# Mutational analysis of a minibinder against RsfS

The target is the ribosomal silencing factor RsfS from Planctomycetaceae.

Target sequence: MTNATQTRVSKTDGQVTAIRSEAVVQRALENACRIANVCDEYRGLDTVVLDLTQVTPLFDYFVVTTGKSRRQLHAIADHSDDAMRDVGSQRRSTSGYETEWVCQDYGDVVLHVFSPDARNLYDLENLWADAPRVDWQAAVNNA

Starting binder sequence: MSEEEELEISREIFDIIMEAYMMVRRNGDKKGLKRVKKINKKFRESDDKEAVLKEAKALMEELEAQ

Co-folded model of the target and the binder:
């Protein structure tokens, strides 16, 4: 039983109980932290990582950050994509690239890059308020 | 329903919820916000994804009619 694609979530108790392997979840966490580090390198502000692994089967992590200009939004999105491509993670979609809310979906991790006004207006973290946050800086230090 | 179909339905639900969420936040629609959050909770907890999709589509139609 070495089928790593066996990540089916149990539906029997109303809680999303992940059945996905620890290796799959660990790789998703590494990818989320990788993207968060890119956000920081390109001067993203208030970068947070939301842990959705116990909330929904659709995604493992959201990475949310803020860029103060369109150029910065694009730099964060583009360099995050470069970093993910370097580790073999293929982008599934990009939406909002020319807007104040850029969304890049990698399947396991979704990057959300907001302008300051859009971050405050949409308050995406409030929609997912019950998702724990990952201390991604400490995770890098403890690796 | 196959796993592929369930994931496709789940992604469609997610897209609708996110779009509705953007609309209600932009418009300051507090009643709509409560409805979106309620549907998002059902999305996370319900085994009947087709019912959730139907509710999400109905909400979006109501929001767009405003």
């Amino acid at each position: 039983m070495t089928n790593a694609t066996q990540t089916r979530v149990s539906k029997t108790d109303g809680q999303v109980t992940a059945i996905r392997s620890e290796a799959v979840v660990q790789r998703a966490l590494e990818n989320a932290c990788r993207i968060a580090n890119v956000c920081d390198e390109y001067r993203g502000l208030d970068t947070v990582v939301l842990d959705l692994t116990q909330v929904t089967p659709l995604f493992d992590y959201f990475v949310v950050t803020t860029g103060k200009s369109r150029r910065q939004l694009h730099a964060i999105a583009d360099h995050s994509d470069d970093a993910m491509r370097d580790v073999g993670s293929q982008r599934r979609s990009t939406s909002g690239y020319e807007t104040e809310w850029v969304c890049q979906d990698y399947g396991d991790v979704v990057l959300h890059v907001f302008s300051p006004d859009a971050r405050n207006l949409y308050d995406l973290e409030n929609l997912w308020a019950d998702a724990p946050r990952v201390d991604w800086q400490a995770a890098v230090n403890n690796a | 329903m196959s796993e592929e179909e369930e994931l496709e339905i789940s992604r469609e639900i997610f897209d609708i919820i996110m779009e509705a969420y953007m609309m209600v936040r932009r418009n300051g629609d507090k009643k709509g916000l409560k409805r979106v959050k309620k549907i998002n909770k059902k999305f996370r907890e319900s085994d009947d994804k087709e019912a959730v999709l139907k509710e999400a589509k109905a909400l979006m139609e109501e929001l767009e009619a405003q």

All structures and effects on binding described here are computed by a structure prediction model, not measured in a laboratory.

1. Leucine in place of Arg44, on the binder's second helix, is predicted to be neutral for binding. The arginine rests against the target's Val55 and Trp128 and forms a salt bridge with its Asp130. Leucine gives up the bridge but keeps the packing and adds the target's Thr56, while the pose shifts and the binder's Phe43 meets the target's Leu58. The added packing may offset the lost charge pair. The starting design remains the running best.

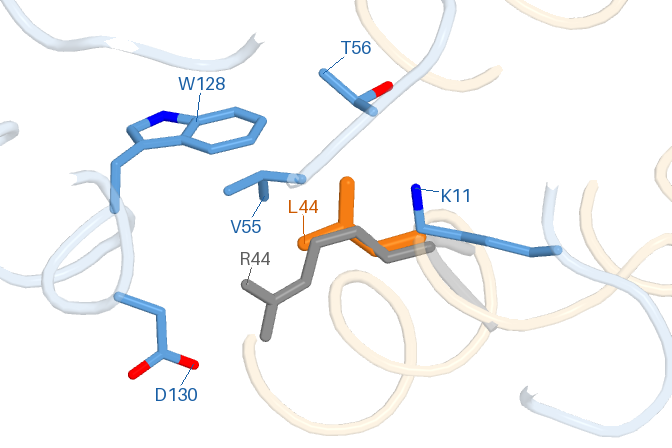
Leucine (orange) in place of Arg44 (gray), with target residues including Val55, Thr56, Trp128 and Asp130 in blue. These views use one predicted model apiece and draw its polar contacts as dashes; the description keeps to bonds found in a majority of the models.

2. Aspartate in place of Glu45, also on the second helix, probably makes no difference to predicted binding. Neither acidic side chain holds a steady contact with the target. A new contact elsewhere, between the binder's Met18 and the target's Trp128, brings no evident benefit, and the mutation is not kept.

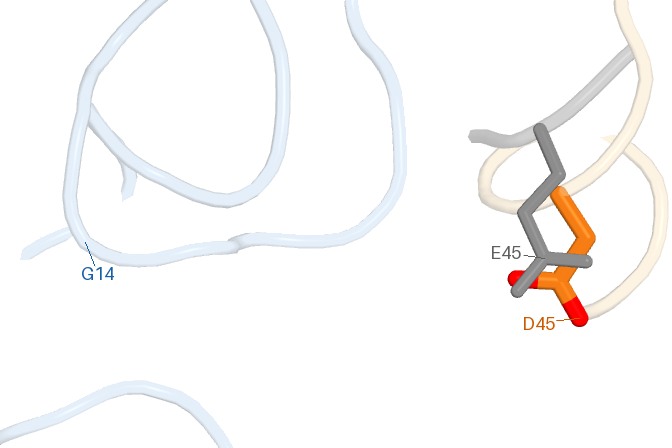
Aspartate in place of Glu45, with the target's Gly14.

3. The model suggests that histidine in place of Phe14, on the binder's first helix, leaves affinity for the target higher than before. Phenylalanine lies against a hydrophobic patch formed by the target's Leu58, Phe59, Phe62 and Trp128. Histidine, a smaller and more polar ring, loses Phe62 and keeps the rest. It may fit the patch more comfortably, but the contacts alone do not explain the gain. This variant becomes the running best.

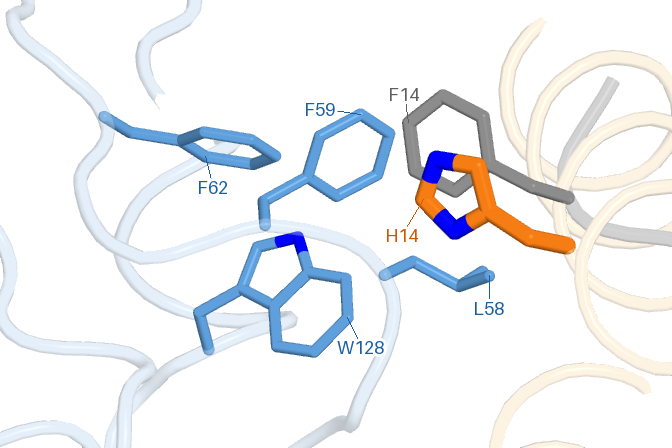
Histidine in place of Phe14, with the target's Leu58, Phe59, Phe62 and Trp128.

4. With aspartate in place of the binder's Tyr21, on the first helix, the modelled interface is plausibly far less stable. Tyrosine hydrogen-bonds to the backbone of the target's Tyr122 and Asp123 and packs against Tyr122 and Leu127. With aspartate, the model cannot place the binder reliably. A short, charged side chain presumably fails to cover this surface and may be repelled by Asp123. Tyr21 stays.

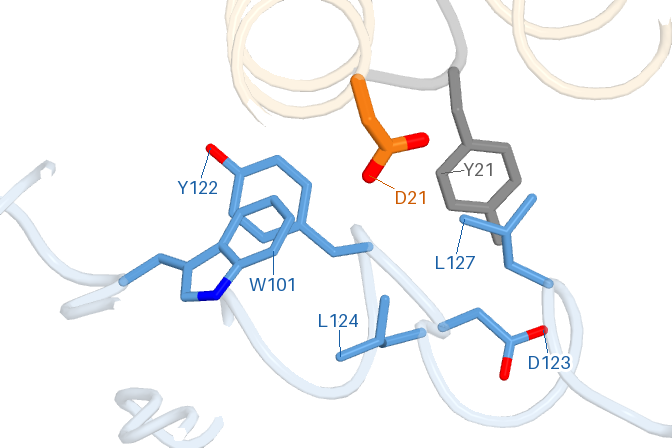
Aspartate in place of Tyr21, with the target's Tyr122, Asp123, Leu124 and Leu127.

5. Glutamate in place of Asp47, in a loop of the binder, is expected to be neutral for binding. The longer side chain has the same charge and, like the original, makes no lasting contact with the target. The running best is unchanged.

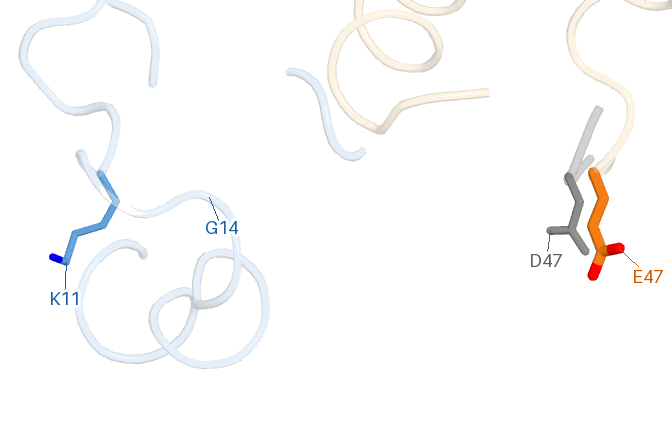
Glutamate in place of Asp47, with the target's Lys11 and Gly14.

6. Phenylalanine in place of Tyr21, together with lysine in place of Met22, probably impairs predicted binding severely. No dependable pose emerges. Phenylalanine lacks the hydroxyl with which tyrosine can bond to the target's backbone, and lysine brings a charge to where methionine packs against the target's Trp101 and Tyr122. Either change could be responsible, and neither is kept.

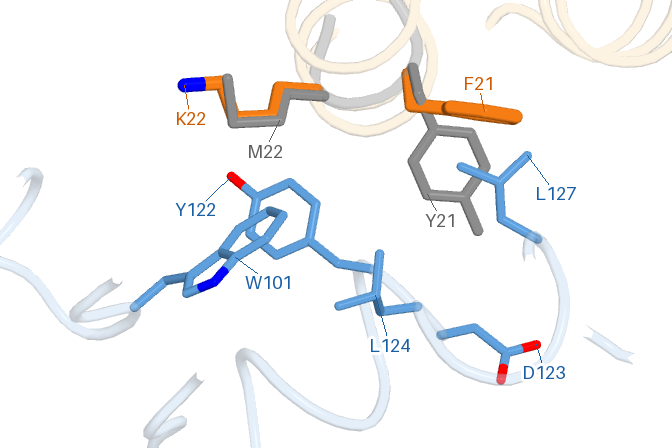
Phenylalanine in place of Tyr21 and lysine in place of Met22, superposed on the earlier design's pose, with the target's Trp101, Tyr122, Asp123 and Leu127.

7. The model suggests that lysine in place of the binder's Arg44 leaves affinity about where it was. Lysine preserves the salt bridge to the target's Asp130 and the packing on Val55, but loses the contact with Trp128 and a hydrogen bond that arginine now makes to the backbone of Leu127. With trial 1, this points to a tolerant position. Arginine stays in the running best.

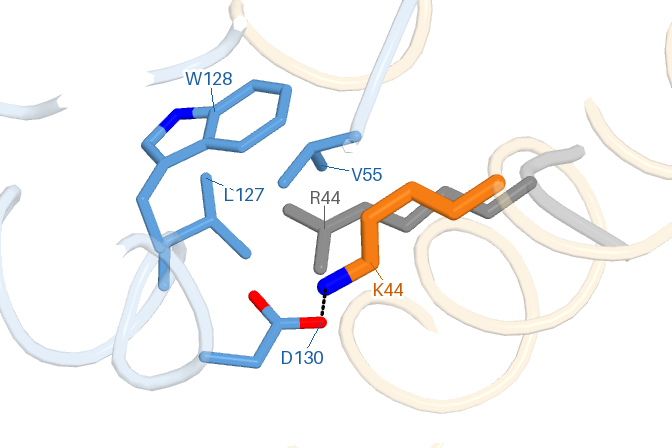
Lysine in place of Arg44, with the target's Val55, Leu127, Trp128 and Asp130.

8. Tyrosine in place of Arg25, on the binder's first helix, gives a predicted interface that is plausibly less stable. Arginine hydrogen-bonds to the backbone of the target's Leu121 and lies against Tyr122, whereas the variant has no well-defined pose. A rigid ring probably cannot reproduce the reach and bonding geometry of arginine, and the mutation is dropped.

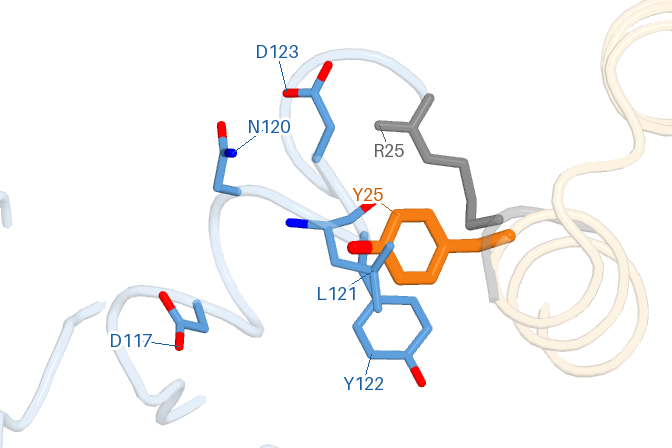
Tyrosine in place of Arg25, superposed on the earlier design's pose, with the target's Asn120, Leu121, Tyr122 and Asp123.

9. Tyrosine in place of the binder's Asp47 is computed to be neutral for binding. Even a large aromatic side chain finds no steady partner on the target from this loop, which appears to lie outside the interface. It is not carried forward.

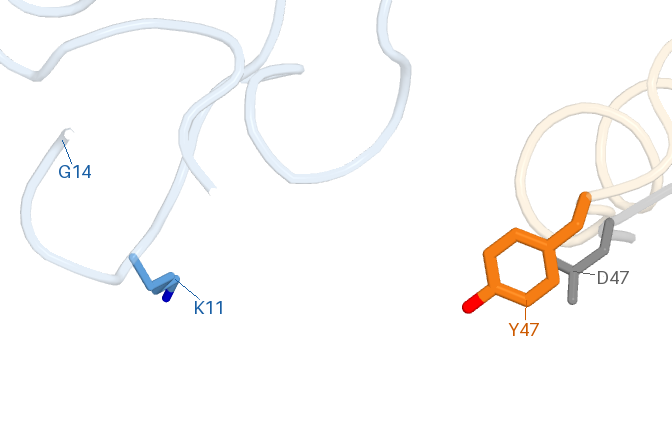
Tyrosine in place of Asp47, with the target's Lys11 and Gly14.

10. Tryptophan in place of Met22, combined with methionine in place of Arg44, probably impairs modelled binding. Tryptophan touches the same target residues as Met22, namely Trp101 and Tyr122, so its bulk brings no new partner. Met44 keeps the target's Val55 and Trp128 but loses the bonds to Leu127 and Asp130. Since leucine is tolerated at position 44, crowding at position 22 is a reasonable suspicion, though this trial cannot separate the two. Both mutations are discarded.

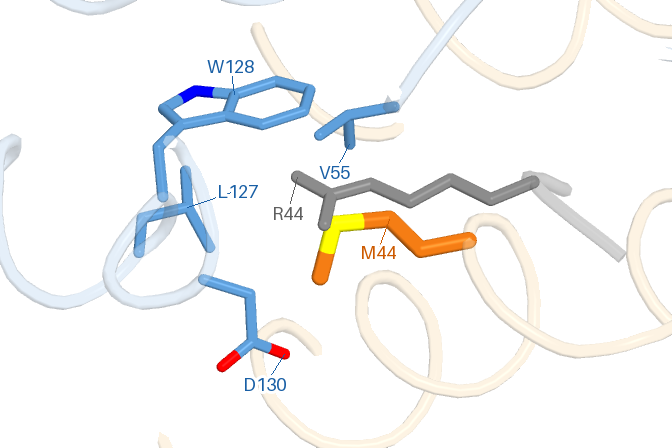
Methionine in place of Arg44, with the target's Val55, Leu127, Trp128 and Asp130.

11. The model suggests that alanine in place of the binder's Arg25 leaves affinity lower than before. A methyl group cannot supply the hydrogen bond to the target's Leu121 and offers little surface to Tyr122, and the pose becomes uncertain. As both a small and a large replacement fare worse, arginine's own interactions seem to matter, and it is retained.

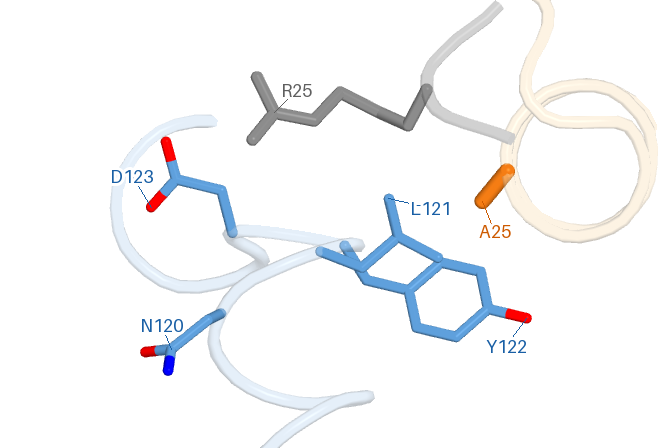
Alanine in place of Arg25, with the target's Asn120, Leu121, Tyr122 and Asp123.

12. After aspartate is put in place of Glu6, early in the binder's first helix, the modelled interface is plausibly as stable as before. Neither residue engages the target consistently, so shortening the side chain removes no contact. The running best stands.

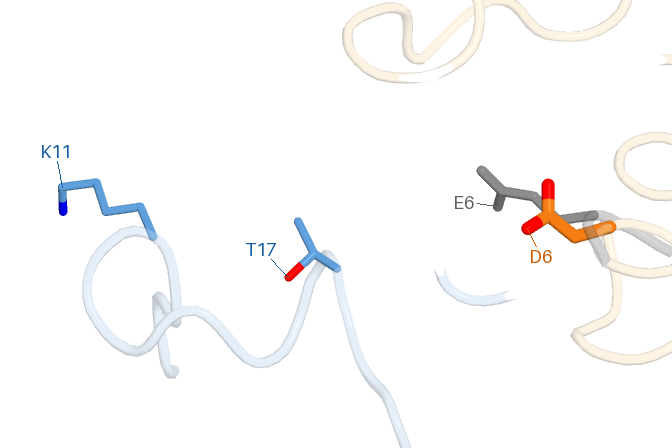
Aspartate in place of Glu6, with the target's Lys11 and Thr17.

13. Tryptophan in place of the binder's Tyr21 is predicted to be favorable for binding. It keeps the hydrogen bond to the backbone of the target's Tyr122 and the packing on Leu127, but gives up the bond to Asp123 and the packing on Tyr122. The pose shifts, so that the binder's Arg25 now packs on the target's Leu121 while its Met18 leaves Leu127. Tyrosine and tryptophan both combine a ring with a hydrogen-bond donor, unlike aspartate and phenylalanine, and the larger ring may seat the helix better. Trp21 joins His14 in the running best.

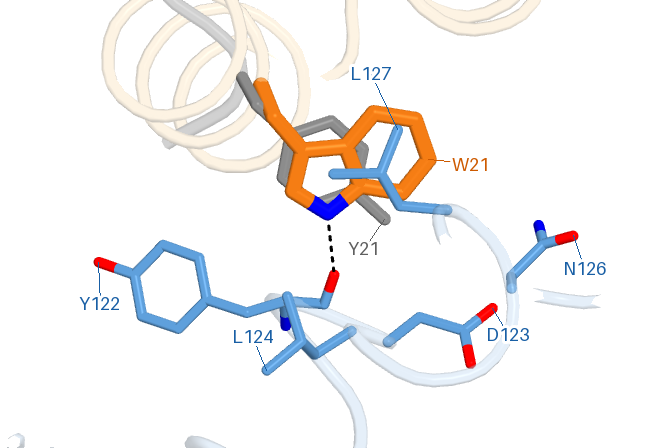
Tryptophan in place of Tyr21, with the target's Tyr122, Asp123, Leu124 and Leu127.

14. Phenylalanine in place of Leu7, with valine in place of Arg25, probably impairs predicted binding greatly. On the first helix, Leu7 only grazes the target's Pro57 and Leu58, whereas phenylalanine packs on its Arg8 and Leu58 in a shifted pose. Valine still touches the target's Leu121 and Tyr122 but cannot make arginine's hydrogen bonds, which now reach the backbone of both Asn120 and Leu121. That loss fits the earlier trials at position 25, although Phe7 may contribute. Neither mutation is kept.

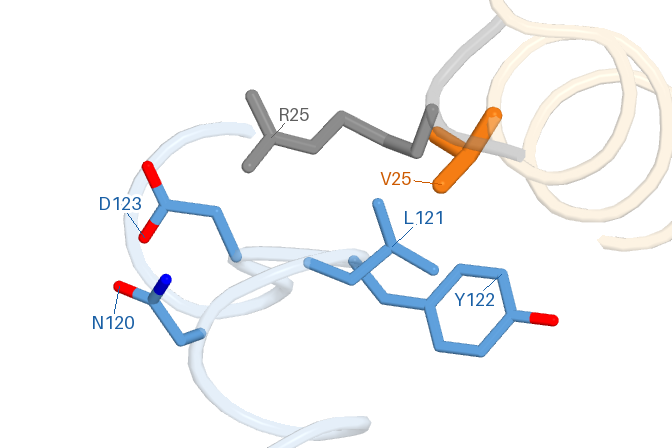
Valine in place of Arg25, with the target's Asn120, Leu121, Tyr122 and Asp123.

15. The model suggests that glutamine in place of Arg11, with isoleucine in place of Arg25, leaves affinity far lower than before. Arg11, on the binder's first helix, packs on the target's Leu58 and sits near the like charge of its Arg92. The variant cannot be positioned with confidence, so its contacts are unknown. Isoleucine has no way to hydrogen-bond through its side chain, making position 25 the likelier cause. The pair is rejected.

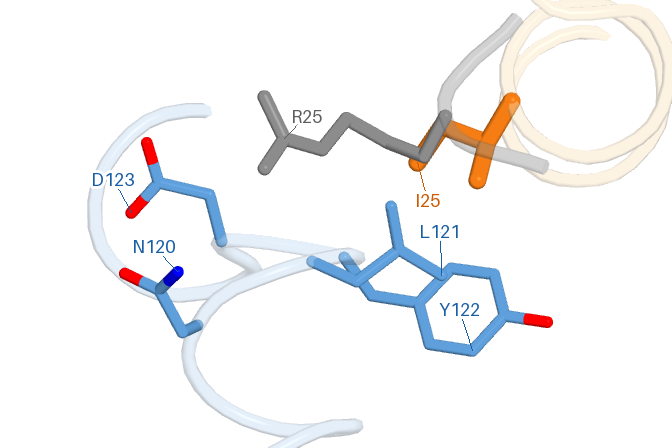
Isoleucine in place of Arg25, with the target's Asn120, Leu121, Tyr122 and Asp123.

16. With glutamine in place of Arg11 and alanine in place of Leu33, the predicted interface is plausibly more stable. Glutamine only brushes the target's Leu58, but it removes the positive charge near the target's Arg92. Position 33, on the binder's second helix, has no steady target contact in either form. Relief of repulsion is an attractive explanation, though an indirect effect of alanine cannot be excluded. The result also strengthens the case against Ile25 in trial 15. Both mutations enter the running best.

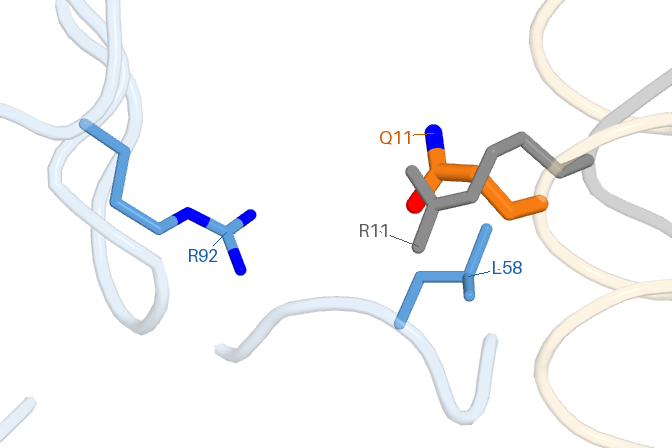
Glutamine in place of Arg11, with the target's Leu58 and Arg92.

17. Glutamate in place of Lys31, together with glutamine in place of Arg44, is computed to be favorable for binding. Position 31, on the second helix, stays clear of the target. Arg44 here packs on the target's Val55 and pairs with Asp130. Glutamine packs on both Val55 and Trp128, and the binder's Lys41 takes over the salt bridge to Asp130. This division of labor may explain the gain, but neither mutation is tested alone. Both are carried forward.

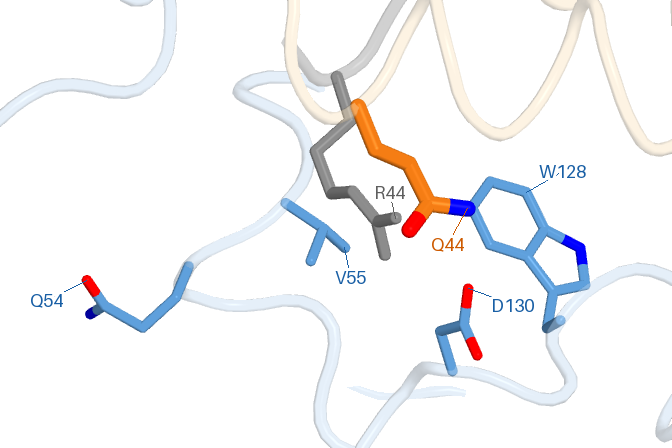
Glutamine in place of Arg44, with the target's Val55, Trp128 and Asp130.

18. Alanine in place of Asn27, on the binder's first helix, probably makes no difference to modelled binding. The asparagine has no persistent contact with the target to lose, and alanine adds none. The running best is unchanged.

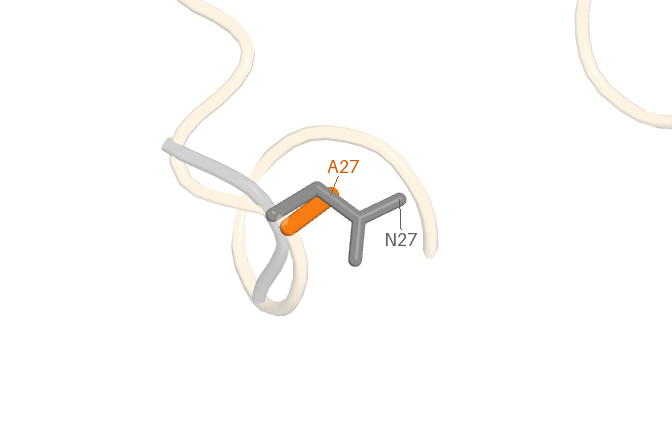
Alanine in place of Asn27, with no target residue near enough to be drawn.

19. The model suggests that phenylalanine in place of the binder's Arg25 leaves affinity much lower than before, and it finds no reliable pose. The ring cannot replace arginine's hydrogen bonds to the backbone of the target's Asn120 and Leu121, so hydrophobic bulk again seems a poor substitute. Arg25 is kept.

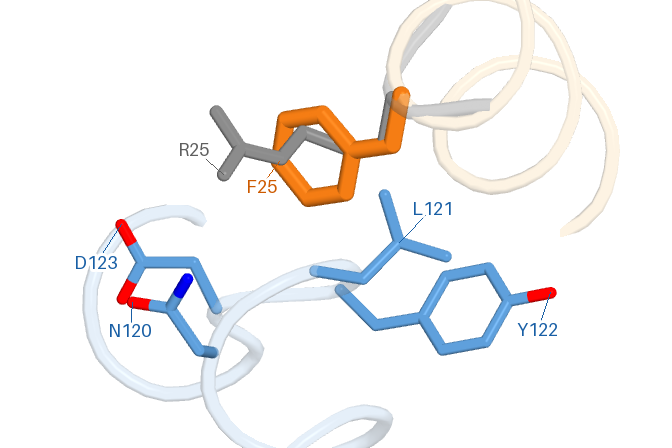
Phenylalanine in place of Arg25, superposed on the earlier design's pose, with the target's Asn120, Leu121, Tyr122 and Asp123.

The best design overall is that of trial 17, which carries Gln11, His14, Trp21, Glu31, Ala33 and Gln44. It is predicted to bind far better than the starting design, and its interface is modelled with confidence.

Final binder sequence: MSEEEELEISQEIHDIIMEAWMMVRRNGDKEGAKRVKKINKKFQESDDKEAVLKEAKALMEELEAQ

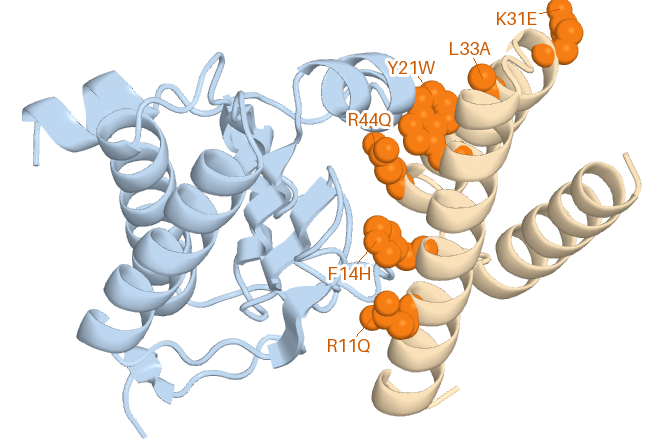
The final complex, with the target in pale blue, the binder in pale orange and the side chains that differ from the start as orange spheres.

Against this target, the predictions favor a binder whose first helix combines hydrophobic packing with hydrogen bonds to the target's backbone from Asn120 to Tyr122. They favor arginine at binder position 25, where every variant with a replacement fares worse, and an aromatic hydrogen-bond donor at position 21, preferably tryptophan, lying against the target's Leu127. Histidine is preferred to phenylalanine at position 14, facing the target's Leu58, Phe59 and Trp128. The binder's Met18 and Met22 cover the target's Trp101, and a neutral residue at position 11 appears to suit the neighborhood of its Arg92.

On the second helix, the binder's Lys37 and Asn40 hydrogen-bond to the target's Asn126 and Leu127, though neither is varied here. Position 44 accepts several side chains that pack on the target's Val55, and it need not be charged, as Lys41 can pair with the target's Asp130. The substitutions at binder positions 6, 27, 45 and 47 change little. The predictions argue against an acid at position 21, against aliphatic or aromatic replacements for Arg25 and, more tentatively, against charge or extra bulk at position 22 and a positive charge facing the target's Arg92.